# Reading a minibinder interface on Arthrospira DNA primase

The starting design is a helical minibinder of 63 residues, modelled with its first and third helices against the target, DNA primase from Arthrospira (possibly just one domain of it). None of these binders has been made or assayed: every structure and outcome is computed.

Target sequence: MKISPEFAARLARLKSQEKIRVLVFLQVPPSNHQRSPRLSPEQRKAEMVATQKAAESSLNQIKPILSQYNGKLLAPSPSLLGTIPVEITVAGVYVLSQSNAVKSIIEDQDIN

Starting design: QRRRRRRKRLMQRNAPLFKSSLKDYYGIDLDDPEVVESLTDDDKDFLREIIEDFEEHIDAIIA

In silico complex, binder last:
Amino acid sequence: MKISPEFAARLARLKSQEKIRVLVFLQVPPSNHQRSPRLSPEQRKAEMVATQKAAESSLNQIKPILSQYNGKLLAPSPSLLGTIPVEITVAGVYVLSQSNAVKSIIEDQDIN
Amino acid sequence: QRRRRRRKRLMQRNAPLFKSSLKDYYGIDLDDPEVVESLTDDDKDFLREIIEDFEEHIDAIIA
Repeated sequence: MKISPEFAARLARLKSQEKIRVLVFLQVPPSNHQRSPRLSPEQRKAEMVATQKAAESSLNQIKPILSQYNGKLLAPSPSLLGTIPVEITVAGVYVLSQSNAVKSIIEDQDIN
Repeated sequence: QRRRRRRKRLMQRNAPLFKSSLKDYYGIDLDDPEVVESLTDDDKDFLREIIEDFEEHIDAIIA
């Protein structure tokens, strides 16, 4: 499930046009380096570049969703783990959660 | 100071996603004691870079 049950419950209590900040884990193909758990420094750098390039491709796929739901990027590019922080409407979060370009979505939540 | 505690809490809550992404993209399985035991200084520097990059994105949503 791309969003936790706790996050989903919180979203259900918010207005659909309300803006929230979320961290999106973009879809990136897994590495096929299963024969060795360790990469050389050169291979590691190549995997970093490949991961970021794939994450940017997934980011480009969600940009129309950001445009439609008053979204904006909170960082200039995806991280080395393929994350991108965004601010977007609640309605936009639901649409992001349905995209094949999105692996997971997490929120900042303060559970007292 | 409350921001730092929220960052720590978010990092801990989402450790499974962090670990699975690290394993899937870079082949580093932090749940394997043999892997953790064999980390070189270069591996640790790489992990630090990834952690710092991730923390910046966590900080961006905490505001």

The binder's helix 1 runs across the target's Asp108, Ile106 and Phe25, ending near Leu80 and Leu81 in a target loop. Helix 3 returns from the target's Arg44 and Met48, past that same loop, to Leu23 and Pro85. Each round mutates the running best, which begins as this design.

## The faces of helices 1 and 3

Round 1 is N14Q/L17F/I28F/I62V. The binder's Asn14 rests on the target's Ile106, Leu17 on Phe25 and Ser104, and Ile62 on Asp108; Ile28 has no steady partner. Does this variant bind more tightly in the model than the running best?

Prediction: No, less tightly. Gln14 and Val62 keep their partners, and Phe28 only grazes the target's Pro37. Phe17 holds the target's Phe25 but loses Ser104, so a rigid ring may fit here less well than leucine.

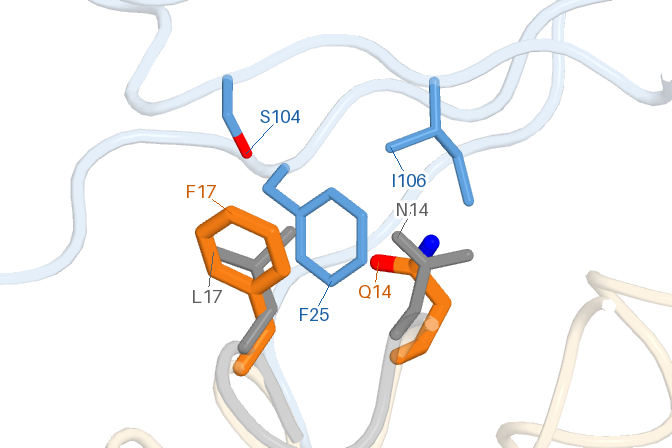
L17F and N14Q beside the target's Phe25, Ser104 and Ile106, with old side chains gray, new ones orange and target residues blue. Dashes in these pictures mark polar contacts in a single prediction; the description keeps to bonds found in a majority of the models.

Round 2 is R2M/Y26I/F46L/I50L. The binder's Tyr26 lies against the target's Glu47, Met48, Thr51 and Leu80, hydrogen bonding to the Leu80 backbone. Arg2 pairs with the target's Asp110, Phe46 covers Arg44 and Met48, and Ile50 meets Leu80 and Leu81. Will these mutations strengthen modelled engagement?

Prediction: No, they weaken it. Both new leucines keep the old contacts, but Met2 loses the salt bridge. Ile26 shifts to the target's Arg44, Met48 and Leu81, and has no hydroxyl to offer the Leu80 backbone, a plausible cost.

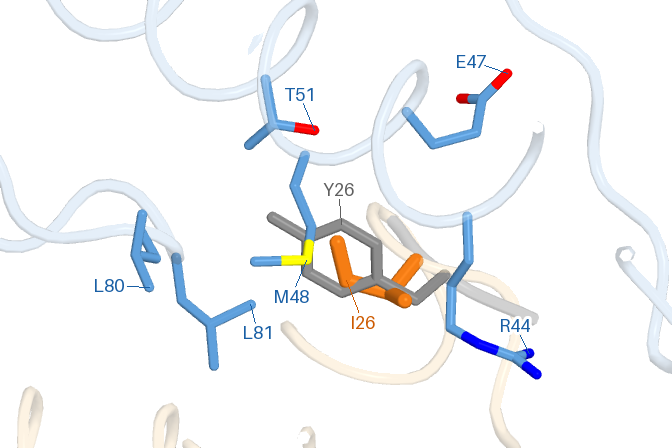
Y26I among the target's Glu47, Met48, Thr51, Leu80 and Leu81.

Round 3 is S38Y/F46R/A60L/I61Q. The binder's Ser38 backbone bonds to the target's Arg38, and Phe46 covers Arg44 and Met48. Ala60 touches the target's Pro85, while Ile61 nestles among Arg21, Val22, Leu23 and Pro85 and reaches Glu107 and Asp108. Would this variant be expected to bind less well?

Prediction: Yes, far less well. No reliable pose emerges, so there are no new contacts to read. Arg46 might repel the target's Arg44, and Gln61 puts a polar group on a largely nonpolar patch.

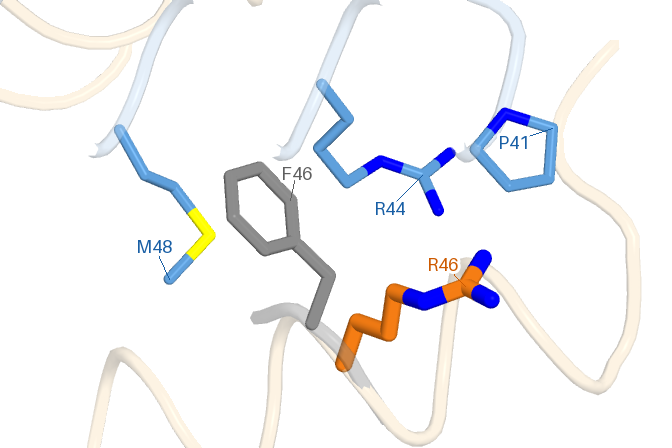
F46R, with the variant laid onto the earlier design's pose, near the target's Pro41, Arg44 and Met48.

Round 4 is R6N/Y25K/D43Q/I62R. The binder's Arg6 and Asp43 form salt bridges with the target's Asp108 and Arg44, respectively. Tyr25 lies on the target's Val28, Thr51 and Leu81, and Ile62 on Asp108. What do you predict for target engagement?

Prediction: Probably much weaker engagement. Both bridges go: Asn6 has no steady partner, and Gln43 bonds to the target's Pro37 backbone. Arg62 only brushes the target's Asp108, and Lys25 loses Leu81. Lost charge pairs and a new charge in nonpolar surroundings could both contribute.

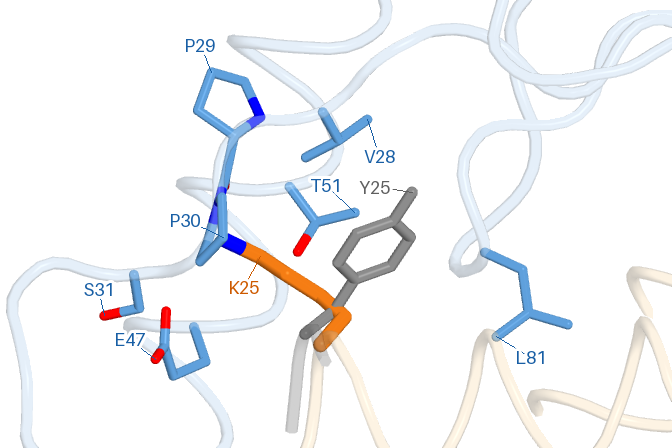
Y25K near the target's Val28, Thr51 and Leu81.

Round 5 is R6Y/D24V/F54L/H57W. The binder's Arg6 pairs with the target's Asp108, and Asp24 meets Pro30, Ser31 and Lys103. Phe54 spans the target's Leu23, Phe25, Leu81 and Thr83, while His57 sits by Pro78, Ser79 and Pro85, hydrogen bonded to Thr83. Would dropping this variant mean missing a better predicted binder?

Prediction: No, drop it; binding declines sharply. Leu54 reaches only the target's Thr83, while Trp57 keeps much of the packing but loses the Thr83 hydrogen bonds. Tyr6 trades its salt bridge for packing and backbone bonds, and Val24 retains just the backbone link to the target's Ser31. Helix 3 has probably lost a close fit.

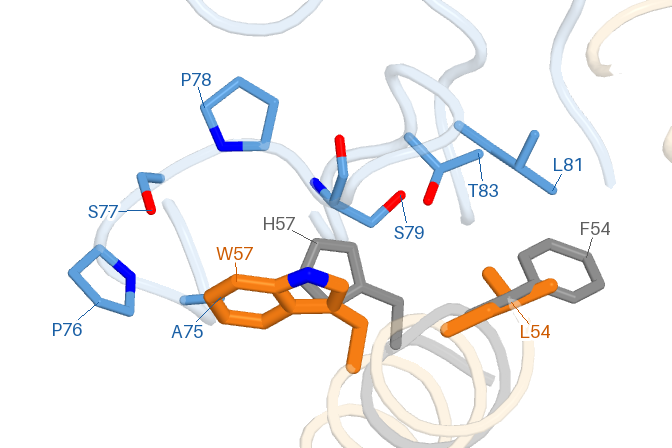
H57W and F54L by the target's Pro78, Ser79, Leu81 and Thr83.

## Helix 1 from position 17 to position 25

Round 6 is L17Y/D24G. The binder's Leu17 touches the target's Phe25 and Ser104. Asp24 rests on the target's Pro30, pairs with Lys103 and bonds backbone to backbone with Ser31. Is this variant computed to bind more tightly?

Prediction: No, less tightly. Tyr17 adds the target's Ile106, but Gly24 keeps only the backbone bond. The missing salt bridge, or glycine loosening the helix, may outweigh the added packing.

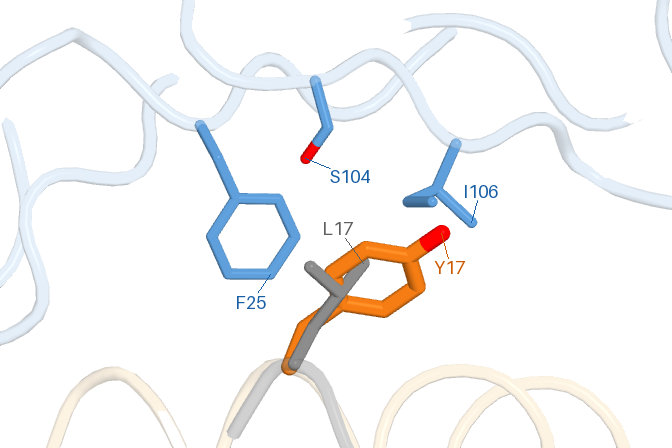
L17Y against the target's Phe25, Ser104 and Ile106.

Round 7 is L22W/Y25F. The binder's Leu22 just grazes the target's Leu81, and Tyr25 lies on Val28, Thr51 and Leu81. Will this pair let the modelled binder engage more strongly?

Prediction: No, less strongly. Trp22 now presses on the target's Leu81, and the binder's Phe25 keeps the tyrosine's partners. Contacts elsewhere are both gained and lost, offering no clear explanation.

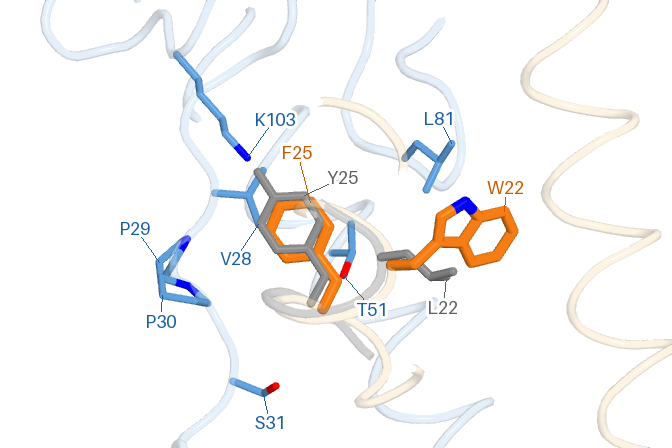
Y25F and L22W near the target's Val28, Thr51 and Leu81.

Round 8 is L17E/A60Y. The binder's Leu17 sits on the target's Phe25 and Ser104, and Ala60 on Pro85. Would predicted binding fall below that of the running best?

Prediction: Yes, it falls. Tyr60 spreads onto the target's Leu74 and Ala75, and Glu17 hydrogen bonds to Ser104. That carboxylate also sits against the target's Phe25, where shedding water may cost more than the bond repays.

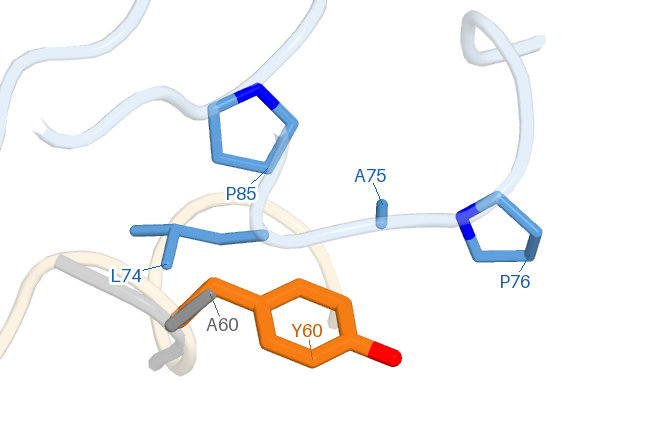
A60Y beside the target's Leu74, Ala75 and Pro85.

Round 9 is Y25N/D43Q/F46Y/A63F. The binder's Tyr25 lies on the target's Val28, Thr51 and Leu81, Asp43 pairs with Arg44, Phe46 covers Arg44 and Met48, and Ala63 skims Arg21. What consequence do you expect for engagement?

Prediction: Probably no change, so the running best stays. Asn25 keeps the target's Val28, bonds to the Leu81 backbone and reaches Arg35 through its own backbone. Gln43 loses the salt bridge, Tyr46 preserves its contacts, and Phe63 settles on the target's Arg21. Gains may offset losses, and position 25 apparently can manage without a ring.

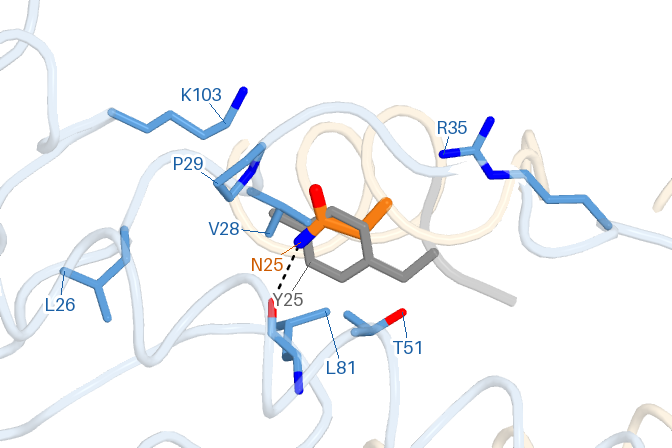
Y25N near the target's Val28, Arg35 and Leu81.

Round 10 is F18M/Y25R. The binder's Phe18 and Tyr25 share the target's Leu81, with Tyr25 also on Val28 and Thr51. Would skipping this variant mean missing a better predicted binder?

Prediction: No, skip it; binding declines steeply. Met18 still touches the target's Leu81. Arg25 leaves it, pairing with the target's Glu47 and bonding to Thr51 and the Pro29 backbone. As with lysine, a positive charge may suit this site poorly, even with partners available.

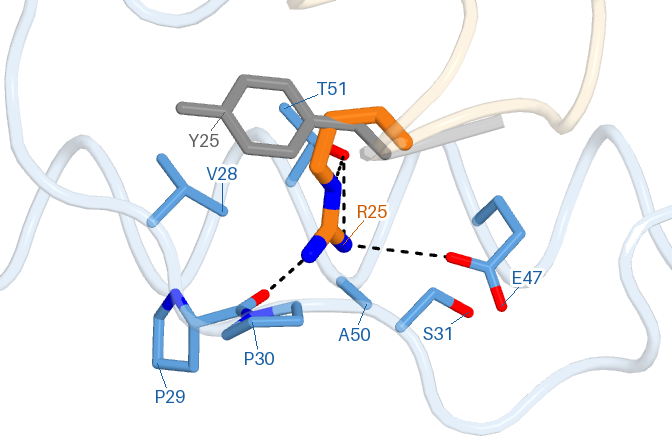
Y25R among the target's Val28, Pro29, Glu47 and Thr51.

## Around the target's Leu80 loop

Round 11 is R6Y/S20Y/Y26S/I61K. The binder's Arg6 pairs with the target's Asp108, and Ser20 skims Lys103. Tyr26 fits between the target's Met48, Thr51 and Leu80, and Ile61 among Arg21, Val22, Leu23 and Pro85. Does this variant bind more tightly in the model?

Prediction: No, far less tightly, and no dependable pose is found. Serine is presumably too small to fill the tyrosine's place, and Lys61 would bring a positive charge close to the target's Arg21.

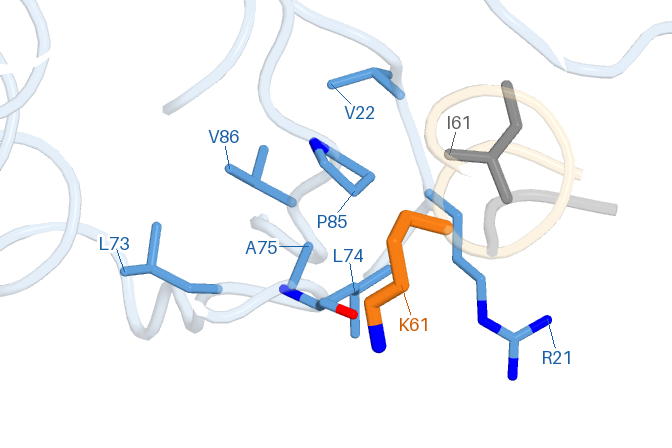
I61K, with the variant laid onto the earlier design's pose, near the target's Arg21, Val22 and Pro85.

Round 12 is D43E/D53E. The binder's Asp43 pairs with the target's Arg44, while Asp53 touches Ser79 and bonds to the Leu80 backbone. Will these mutations let the modelled binder engage more strongly?

Prediction: Yes, more strongly, and this becomes the running best. Glu43 switches its salt bridge to the target's Arg38, which the binder's Val35 now also contacts. Glu53 keeps its hydrogen bond and adds packing on the target's Leu80. An extra methylene seems to provide useful reach at the same charge, though either mutation could be responsible.

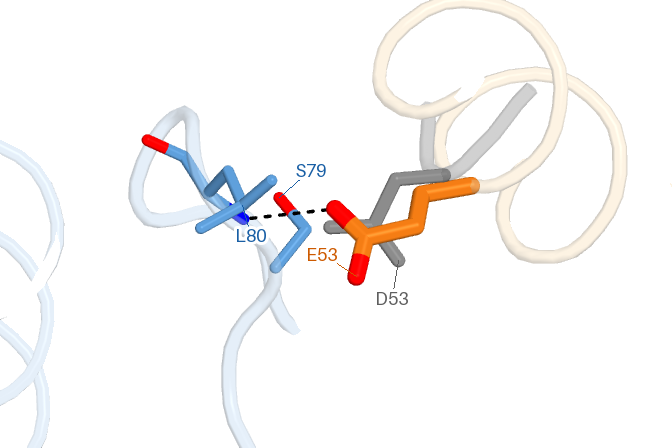
D53E beside the target's Ser79 and Leu80.

Round 13 is F18Y/Y25K/Y26F/A63R. The binder's Phe18 touches the target's Leu81, and Tyr25 now rests on Val28 and Leu81. Tyr26 still packs around the target's Met48 and bonds to the Leu80 backbone, while the Ala63 backbone bonds to Arg21. Would this variant be expected to bind less well?

Prediction: Yes, much less well. Tyr18 stays on the target's Leu81, Arg63 bonds through its backbone to Asp108, and Lys25 leaves Leu81 and pairs with Glu47. Phe26 lacks the hydroxyl and loses the target's Leu80, as do the binder's Glu49 and Glu53. A loosened grip on that loop is a likely cause.

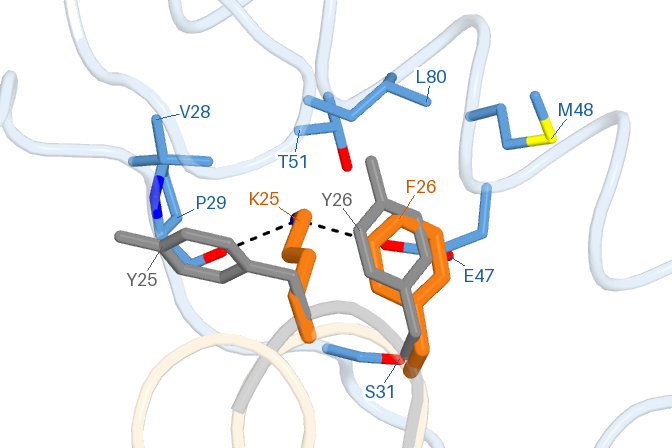
Y25K and Y26F near the target's Val28, Glu47, Met48 and Leu80.

## The target's strands and neighbouring loops

Round 14 is R3L/R13K/N14T/I61V. The binder's Arg3 has no steady partner, Arg13 bonds to the target's Gln109, and Asn14 rests on Ile106. Ile61 contacts the target's Arg21, Val22, Leu23, Pro85 and Glu107. What do you predict for engagement?

Prediction: Probably stronger engagement, and all these mutations carry forward into a new running best. Lys13 lies on the target's Ile106 and bonds to the Glu107 backbone, Thr14 adds Phe25, and the binder's Leu17 also reaches Ile106. Val61 gives up only the target's Glu107, and Leu3 stays clear. Helix 1 may sit more snugly on the strands, but no single mutation can be credited.

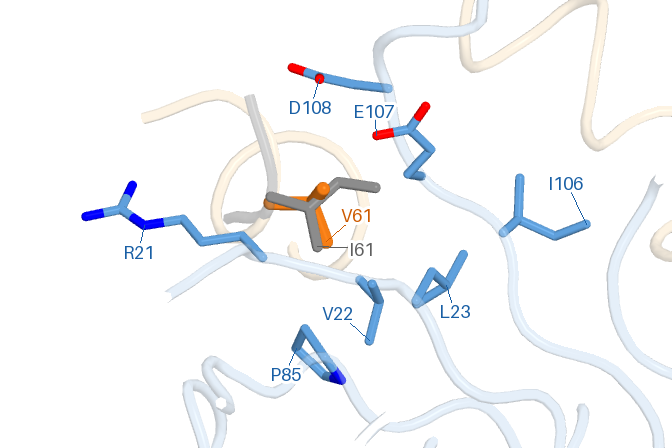
I61V among the target's Arg21, Val22, Leu23 and Pro85.

Round 15 is L10R/E34D. The binder's Leu10 leans on the target's Asp108, and Glu34 has no steady partner. Would leaving this variant out mean missing a better predicted binder?

Prediction: No, leave it out; binding declines. Arg10 packs against the target's Asp108 and bonds to its backbone without forming a salt bridge, while Asp34 remains unengaged. Lys13 loses the target's Glu107 backbone and Thr14 loses Phe25, suggesting that helix 1 is nudged out of place.

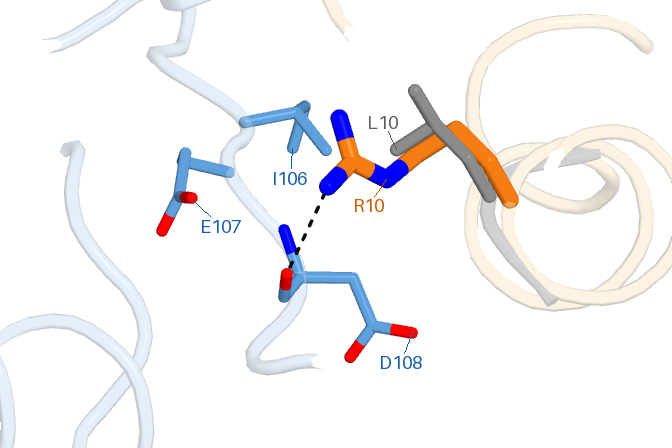
L10R beside the target's Ile106, Glu107 and Asp108.

Round 16 is Y26M/V61A. The binder's Tyr26 contacts the target's Glu47, Met48, Thr51, Leu80 and Leu81, with its hydrogen bond to the Leu80 backbone. Val61 sits among the target's Arg21, Val22, Leu23 and Pro85. Is this variant computed to bind more tightly?

Prediction: No, far less tightly. Met26 lies on the target's Leu39, Glu47 and Met48, abandoning Leu80 and Leu81, and Ala61 scarcely reaches its neighbours. Two anchors appear to weaken at once.

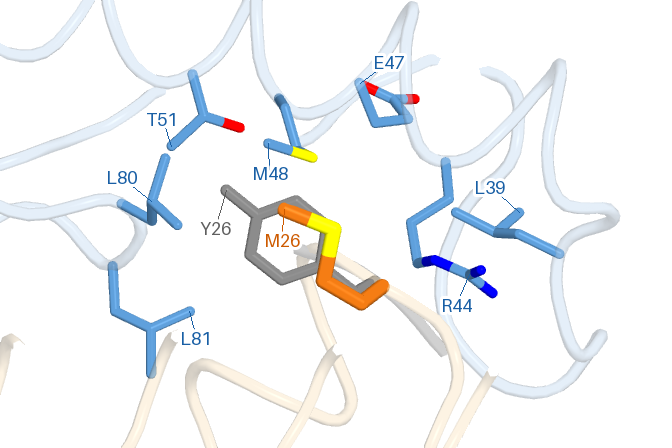
Y26M among the target's Leu39, Glu47, Met48, Leu80 and Leu81.

## What the target asks of a binder

The overall best comes from round 14 and carries R3L/R13K/N14T/D43E/D53E/I61V. It is predicted to bind far better than the starting design, with a confidently modelled interface.

Final design: QRLRRRRKRLMQKTAPLFKSSLKDYYGIDLDDPEVVESLTDDEKDFLREIIEEFEEHIDAVIA

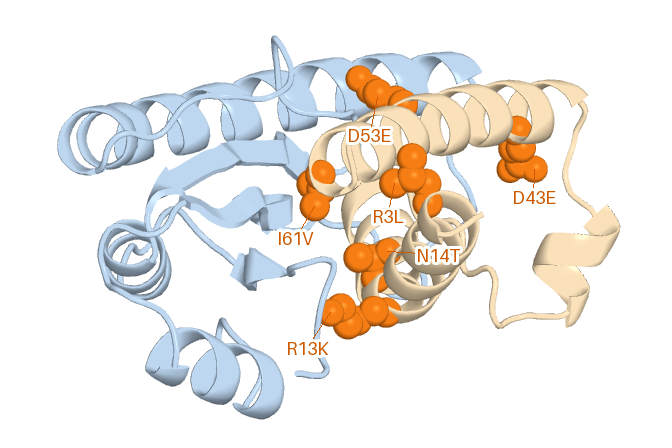
The whole final complex, with the target pale blue, the binder pale orange and side chains that differ from the start as orange spheres.

Because mutations always come in groups, each preference is an inference. The predictions favor enclosing the target's Leu80 and Leu81 with the binder's Phe18, Ile50 and Tyr26, whose hydroxyl can reach the loop backbone. On helix 3, they favor an aromatic residue at 46 over the target's Met48, Phe54 over Leu23 and Phe25, His57 bonded to Thr83, and a branched hydrophobic residue at 61 by Pro85.

They also favor leucine at binder positions 10 and 17, with Lys13 and Thr14 on the target's Ile106. Charges fare best with a well-placed partner: the binder's Arg6 by the target's Asp108, Glu43 by Arg38, and Glu53 by the Leu80 backbone.

The predictions argue against positive charge at binder position 25, replacing Tyr26, and polar or very small side chains at 61. Extra bulk or a new salt bridge is no guarantee of improvement; the favored changes are mostly modest adjustments of length and shape that leave the anchors in place.